Researcher: A phenylalanine sits on a helix at this site, among leucines, isoleucines and valines. It belongs to a DUF5071 domain-containing protein from Nonomuraea.

The target sequence is MMMPGIEPIFDSLIDFLRAGTWPESREVLAARPHLLDPVAKLIVSAIVDDPDLPLLVYPEMDDRRAAKLLRMHECLLTRCREVGVGRAFDEMIRDRPRDG

The starting minibinder, our first parent, is SPGWTRREREARRRYLILYISVLRYLLRKAKEAIPATKRELAEAEARGGPGSRRARELRDAIEYLEEFVPMAEEFRREAEEELARV

Predicted structure:
């Protein structure tokens, strides 16, 4: 049996990162639960750690804002694994609202 | 590709650069993990024997990593070839 490739997780992750609001990000994650695989967080970390990559995700932001939003998504994925998707998103919406 | 606007080609280029960079990162981590996981396997076999649950889990992880590396290298090369054409 062929091992699943990285492309489905990568494409799903890009959709997740580019959703316009936290509720929209939640819908992407709910439809794509493989985004909770630890490799998804590793990919976000790789993107944040390279200063040339965040603007490839968010080409219309400045690099500080793009990196901050990516770190918020990284923390959100971690929190989803720790406390479940519902609580993690409730916390994020309450504490760290997204400006779009 | 025929029919793409300049904006669409630029978006594809950004996607490919990002994808290639991610593949390079994951390949580096996998290549580092293989010897590290083999060392953990040797320790687990010493502690609980080659049939222990931990040893079996580590062998499965090594097999996955060793299959992943050549597959991801091929995906990276294909993505680099497409990027050169965009």
């Amino acid at each position: 049996m062929m091992m699943p490739g990285i492309e489905p997780i990568f494409d799903s992750l890009i959709d997740f990162l580019r959703a316009g609001t936290w509720p929209e990000s939640r819908e992407v994650l709910a439809a794509r639960p493989h985004l909770l695989d630890p490799v998804a967080k590793l990919i976000v970390s790789a993107i944040v750690d390279d200063p040339d990559l965040p603007l490839l995700v968010y080409p219309e932001m400045d690099d500080r804002r793009a990196a901050k939003l990516l770190r918020m998504h990284e923390c959100l994925l971690t929190r989803c694994r720790e406390v479940g998707v519902g609580r993690a998103f409730d916390e994020m919406i309450r504490d760290r609202p997204r400006d779009g | 590709s025929p029919g793409w606007t300049r904006r669409e080609r630029e978006a594809r280029r950004r996607y490919l650069i990002l994808y290639i960079s991610v593949l390079r990162y994951l390949l580096r981590k996998a290549k580092e993990a293989i010897p590290a996981t083999k060392r953990e396997l040797a320790e687990a076999e010493a502690r609980g024997g080659p049939g222990s649950r931990r040893a079996r889990e580590l062998r499965d992880a090594i097999e996955y990593l060793e299959e992943f590396v050549p597959m991801a290298e091929e995906f990276r090369r294909e993505a680099e070839e497409e990027l050169a054409r965009v």

How do they meet?

Modeller: The binder's first helix lies against the target's Phe10 and its hydrophobic surroundings, while the second reaches the target's Met3. All structures and outcomes here are computed, with no affinity measured. Mutations are always in the binder, and each variant is compared with the parent, the best design so far.

Researcher: What about Arg14Gln/Leu18Phe? Arg14 touches the target's Leu56 and Pro59, while Leu18 nestles among its Phe10, Ile47, Leu53, Leu56 and Val57.

Modeller: Predicted affinity decreases sharply. Gln14 has no lasting contact, while Phe18 keeps the leucine's partners and adds the target's Ile14. The ring may be too bulky, but either mutation could be responsible.

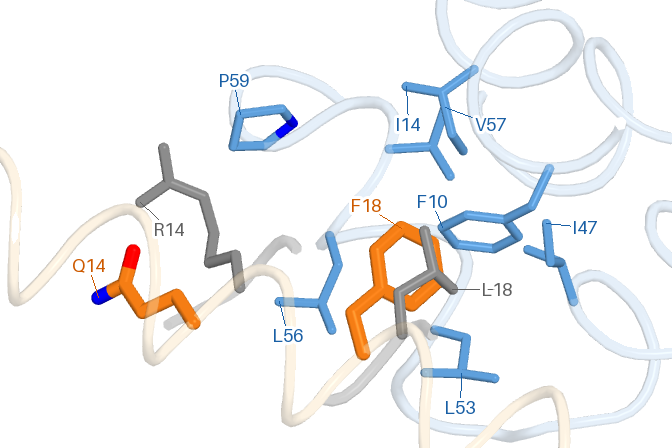
Arg14Gln/Leu18Phe near the target's Phe10, Ile47 and Leu56, with old side chains gray, new ones orange and target residues blue. Only one of the repeated predictions is pictured each time, with dashes for its possible hydrogen bonds; only those that persist from model to model count as bonds in the text.

Researcher: And Leu26Pro? Leu26, in the first helix, rests against the target's Ile6.

Modeller: That is a much poorer predicted binder. Pro26 only grazes Ile6. It probably gives up hydrophobic contact and, lacking a backbone amide hydrogen, strains the helix.

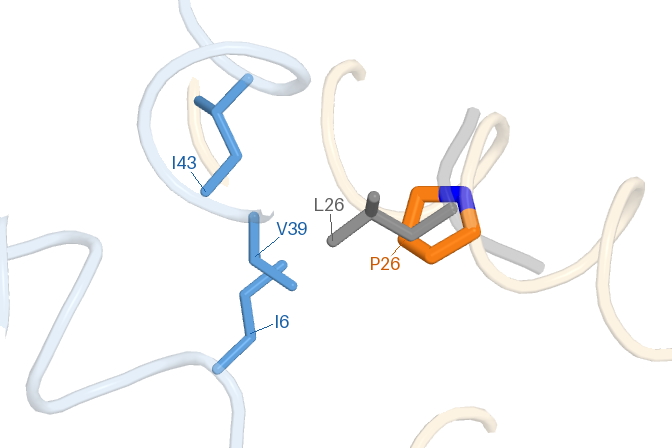
Leu26Pro with the target's Ile6, Val39 and Ile43.

Researcher: In the second helix, Tyr64 contacts the target's Met3 and Glu67 brushes it. What does Tyr64Ala/Glu67Asp do?

Modeller: Predicted affinity is essentially unchanged. Ala64 loses the contact and Asp67 just reaches the target's Met1, suggesting this edge contributes little in this parent.

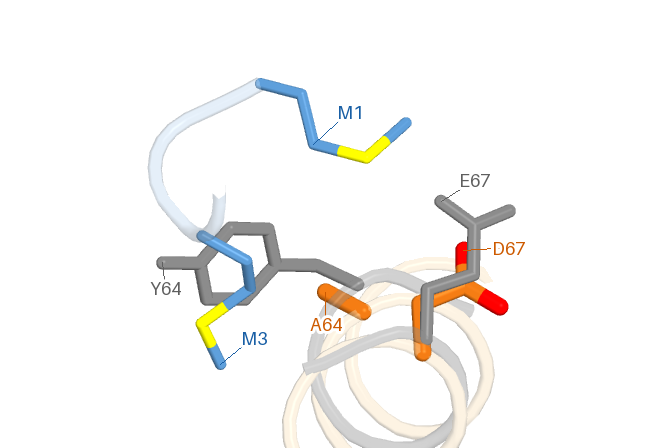
Tyr64Ala/Glu67Asp with the target's Met1 and Met3.

Researcher: Arg14Lys/Tyr15Pro? Arg14 meets the target's Leu56 and Pro59. Tyr15 lies against its Phe10 and Asp11, hydrogen-bonding to the latter.

Modeller: The calculation strongly disfavors it, and the binder shifts position. Lys14 still touches Leu56 and hydrogen-bonds to its backbone, but Pro15 loses Asp11 and hardly reaches Phe10. Proline in the helix is the likelier culprit, though it isn't isolated.

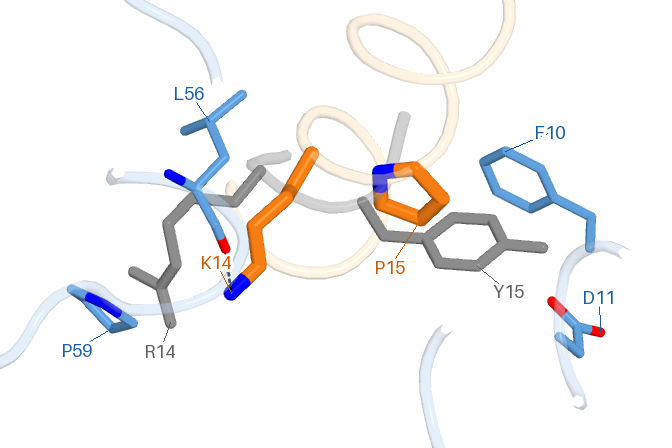
Arg14Lys/Tyr15Pro with the target's Phe10, Asp11, Leu56 and Pro59.

Researcher: Leu18Phe/Met71Gln? Leu18 fills the cluster around the target's Phe10 and Leu53, and Met71, in the second helix, touches its Met3.

Modeller: Predicted affinity decreases greatly, and no reliable placement of the binder emerges. Both Phe18 variants fare badly, which suggests crowding, although each carries another mutation.

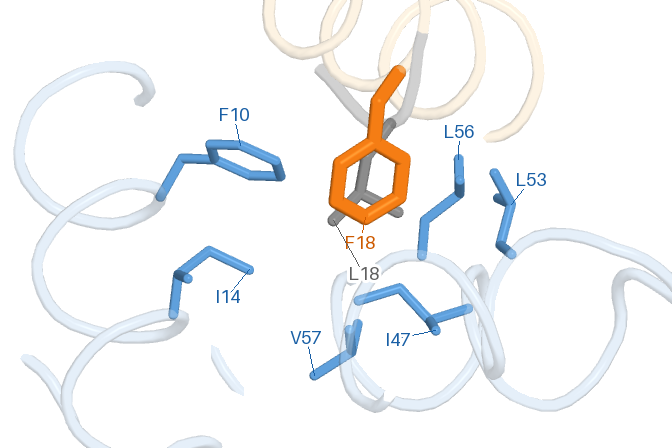
Leu18Phe with the target's Phe10, Ile47, Leu53 and neighbors.

Researcher: Tyr25 lies across the target's Leu42 and Ala46. How does Tyr25Val fare?

Modeller: It is about level with the parent in the calculation. Val25 retains only Ala46, so the ring seems dispensable at this stage.

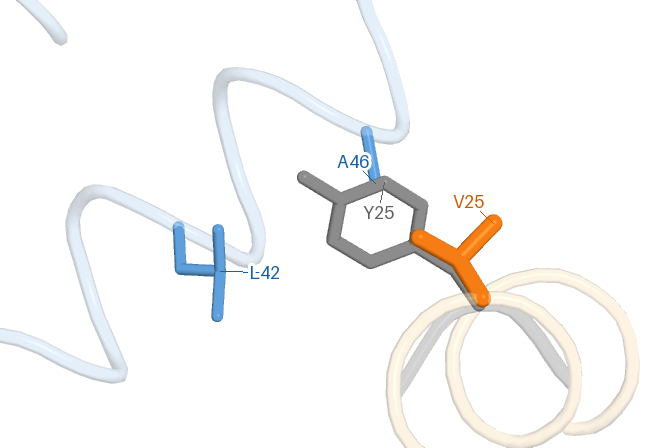
Tyr25Val with the target's Leu42 and Ala46.

Researcher: Ile17Val/Tyr19Leu? Ile17 touches the target's Leu56, and Tyr19 its Glu7 and Phe10.

Modeller: Predicted affinity hardly moves. Val17 keeps Leu56, and Leu19 keeps Phe10 but loses Glu7. Smaller hydrophobic side chains apparently suffice.

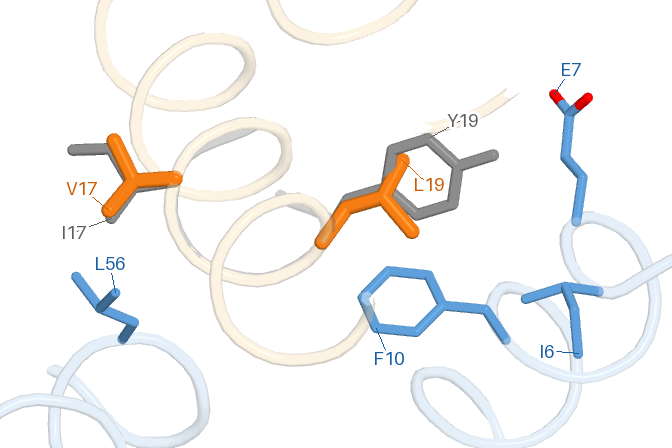
Ile17Val/Tyr19Leu with the target's Glu7, Phe10 and Leu56.

Researcher: Glu40Ala/Met71Tyr? Glu40 has no stable partner on the target, and Met71 contacts its Met3.

Modeller: The calculation has no real preference. Ala40 stays uninvolved, while Tyr71 reaches the target's Ile6 as well as Met3. More contact need not increase predicted affinity.

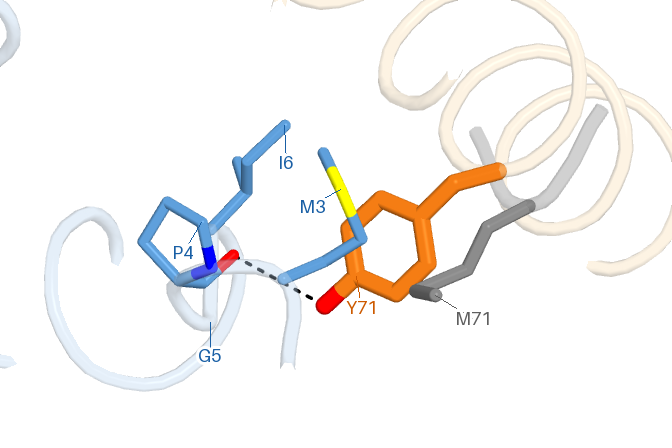
Met71Tyr with the target's Met3, Pro4, Gly5 and Ile6.

Researcher: What happens with Leu26Asn, replacing the leucine against the target's Ile6?

Modeller: It is a far poorer predicted binder. Asn26 scarcely meets Ile6, and the binder's Val22 loses the target's Ile47. Taken with the proline result, this suggests the position needs a helix-friendly hydrophobic residue.

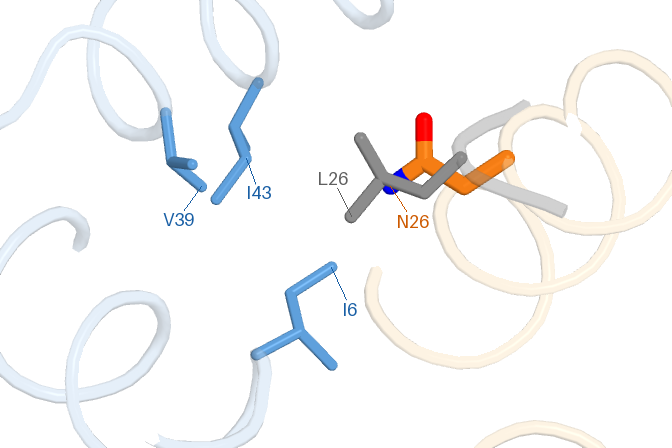
Leu26Asn with the target's Ile6, Val39 and Ile43.

Researcher: Val22Glu? Val22 sits against the target's Phe10, Ile43 and Ile47.

Modeller: This is heavily disfavored by the calculation, which yields no trustworthy bound arrangement. Burying a carboxylate among nonpolar side chains would cost it its water without supplying a partner.

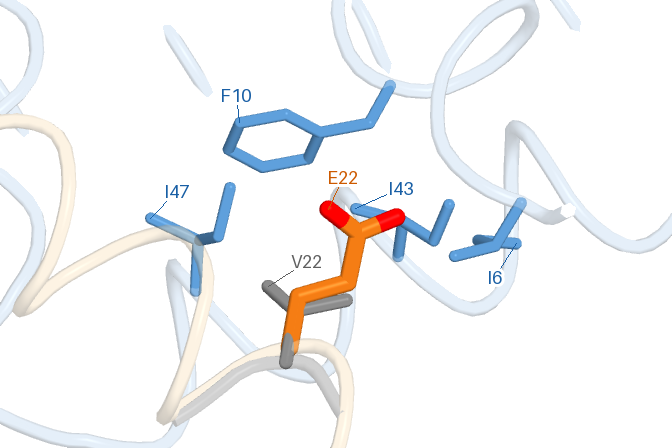
Val22Glu laid onto the parent's pose, with the target's Ile6, Phe10, Ile43 and Ile47.

Researcher: Tyr15Phe/Met71Ala? Tyr15 touches the target's Phe10 and hydrogen-bonds to its Asp11, and Met71 meets its Met3.

Modeller: Predicted affinity decreases. Phe15 contacts the target's Glu7, Phe10, Asp11 and Ile14 but lacks the hydroxyl for that bond, and Ala71 falls out of contact. Either loss could matter, and a new salt bridge from the binder's Arg12 to Glu7 doesn't compensate.

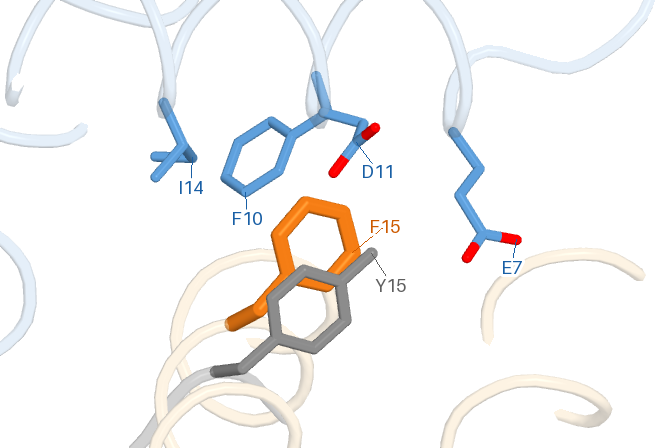
Tyr15Phe with the target's Glu7, Phe10, Asp11 and Ile14.

Researcher: Met71Gln/Phe75Leu? Met71 touches the target's Met3, while Phe75, a helical turn along, makes no consistent contact.

Modeller: This is a better predicted binder and becomes the parent, with both mutations carried forward. Gln71 has no persistent partner and Leu75 only skims the target's Ile6 and Glu7, so the contacts don't explain the gain. It does strengthen the suspicion against Phe18 in the earlier Gln71 variant.

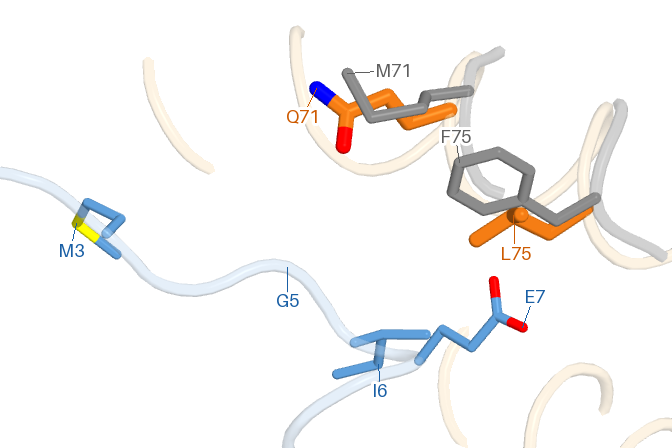
Met71Gln/Phe75Leu with the target's Met3, Gly5, Ile6 and Glu7.

Researcher: Tyr25Asn/Leu26Asn? In this parent Tyr25 covers the target's Leu42 and Ala46, and Leu26 its Ile6, Val39, Leu42 and Ile43.

Modeller: The calculation disfavors the pair. Asn25 keeps Ala46, while Asn26 only brushes Leu42, Ile43 and Ala46. Lost hydrophobic packing is the likely cause, as with Leu26Asn alone.

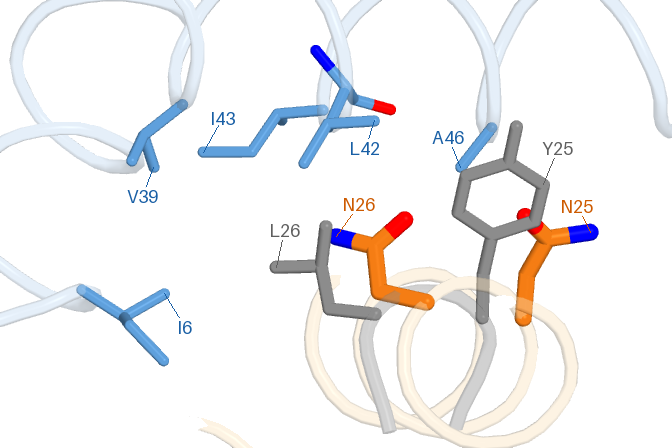
Tyr25Asn/Leu26Asn with the target's Ile6, Val39, Leu42, Ile43 and Ala46.

Researcher: Arg14Phe/Tyr25Leu? Arg14 now touches just the target's Leu56, and Tyr25 its Leu42 and Ala46.

Modeller: The result is a poorer predicted binder. Phe14 finds no steady partner, Leu25 trades Leu42 for the target's Asp50, and the binder's Leu26 loses the target's Val39. Thinner hydrophobic contact may explain it, but the mutations can't be separated.

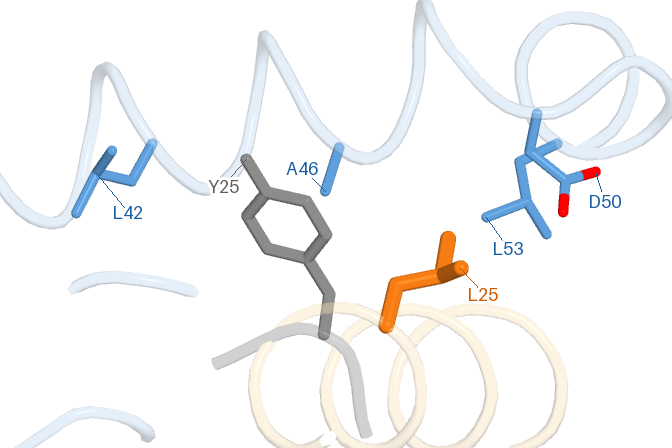
Tyr25Leu with the target's Leu42, Ala46, Asp50 and Leu53.

Researcher: Arg14Asp/Tyr64Ile? Arg14 rests on the target's Leu56, and Tyr64 on its Met3.

Modeller: Predicted affinity stays about the same. Asp14 still touches Leu56, though the binder's Leu18 no longer does, and Ile64 loses contact. A positive charge at position 14 appears unnecessary.

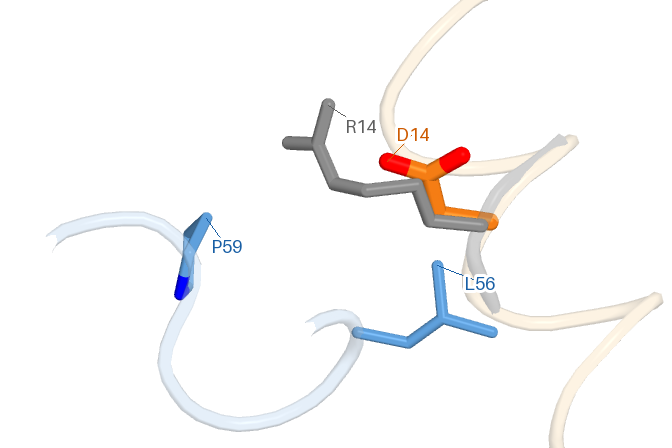
Arg14Asp with the target's Leu56 and Pro59.

Researcher: Phe68, in the second helix, lies against the target's Ile6. What of Phe68Met?

Modeller: Predicted affinity increases, making this the parent. Met68 contacts the target's Met3 instead. The binder's Val22 gains the target's Ala46, and Tyr25 gains its Ser45 and a hydrogen bond to its Asp49. A flexible side chain replacing the rigid ring may let the first helix settle better.

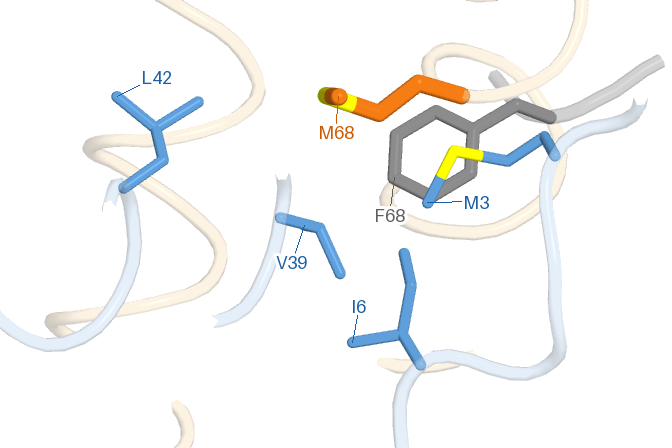
Phe68Met with the target's Met3, Ile6, Val39 and Leu42.

Researcher: Glu67Arg? Glu67 now touches the target's Met2 and Met3 and hydrogen-bonds to the Met3 backbone.

Modeller: It is disfavored by the calculation. Arg67 only grazes Met3, and the binder's Tyr64 loses the target's Asp37. Arginine probably can't replace a carboxylate accepting a backbone hydrogen bond. That bond is absent from the starting design, which may be why aspartate is tolerated there.

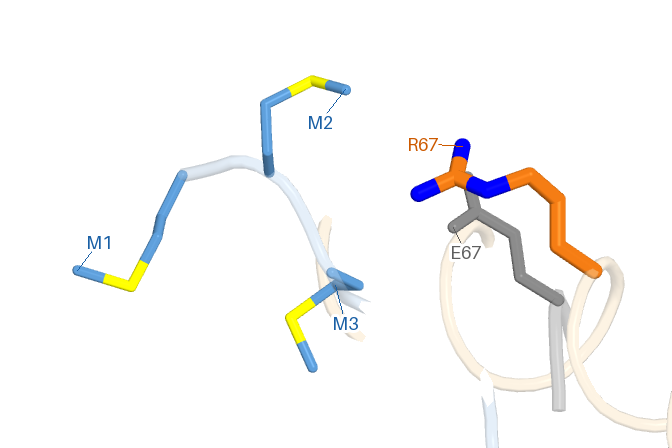
Glu67Arg with the target's Met1, Met2 and Met3.

Researcher: Which design is best overall?

Modeller: The one carrying Phe68Met/Met71Gln/Phe75Leu, a far better predicted binder than the start, with a confidently modelled interface. Its Gln71 now hydrogen-bonds to the backbone of the target's Pro4 and Ile6, and Leu75 rests against Ile6.

Its sequence is SPGWTRREREARRRYLILYISVLRYLLRKAKEAIPATKRELAEAEARGGPGSRRARELRDAIEYLEEMVPQAEELRREAEEELARV

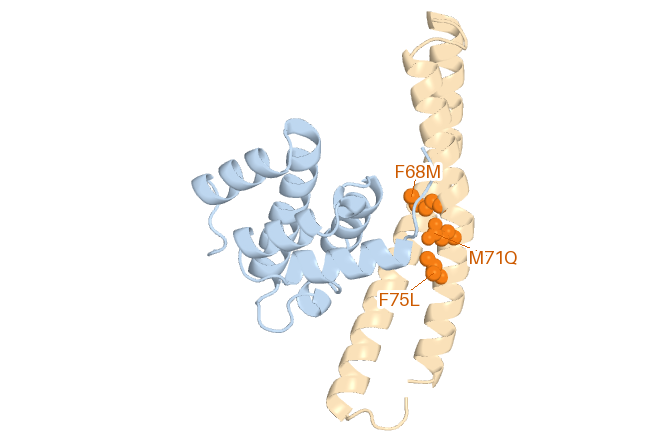
The final complex, with the target pale blue, the binder pale orange and side chains that differ from the start as orange spheres.

Researcher: So what does this target want from a binder?

Modeller: The predictions favor a helix presenting aliphatic side chains, Leu18, Val22 and Leu26, to the hydrophobic surface around the target's Ile6, Phe10, Ile43 and Ile47. Beside them, the binder's Tyr15 supplies a hydroxyl for the target's Asp11, and Tyr25 one for its Asp49, though valine serves at 25 in the starting design. Binder positions 14, 17, 19 and 64 accept some substitutions.

Facing the target's N-terminal residues, the predictions favor flexible Met68, Gln71 together with Leu75, and a hydrogen-bond acceptor such as Glu67. They argue against proline in the first helix, charged or polar residues at 22 and 26, arginine at 67 and, less certainly, an aromatic ring at 18.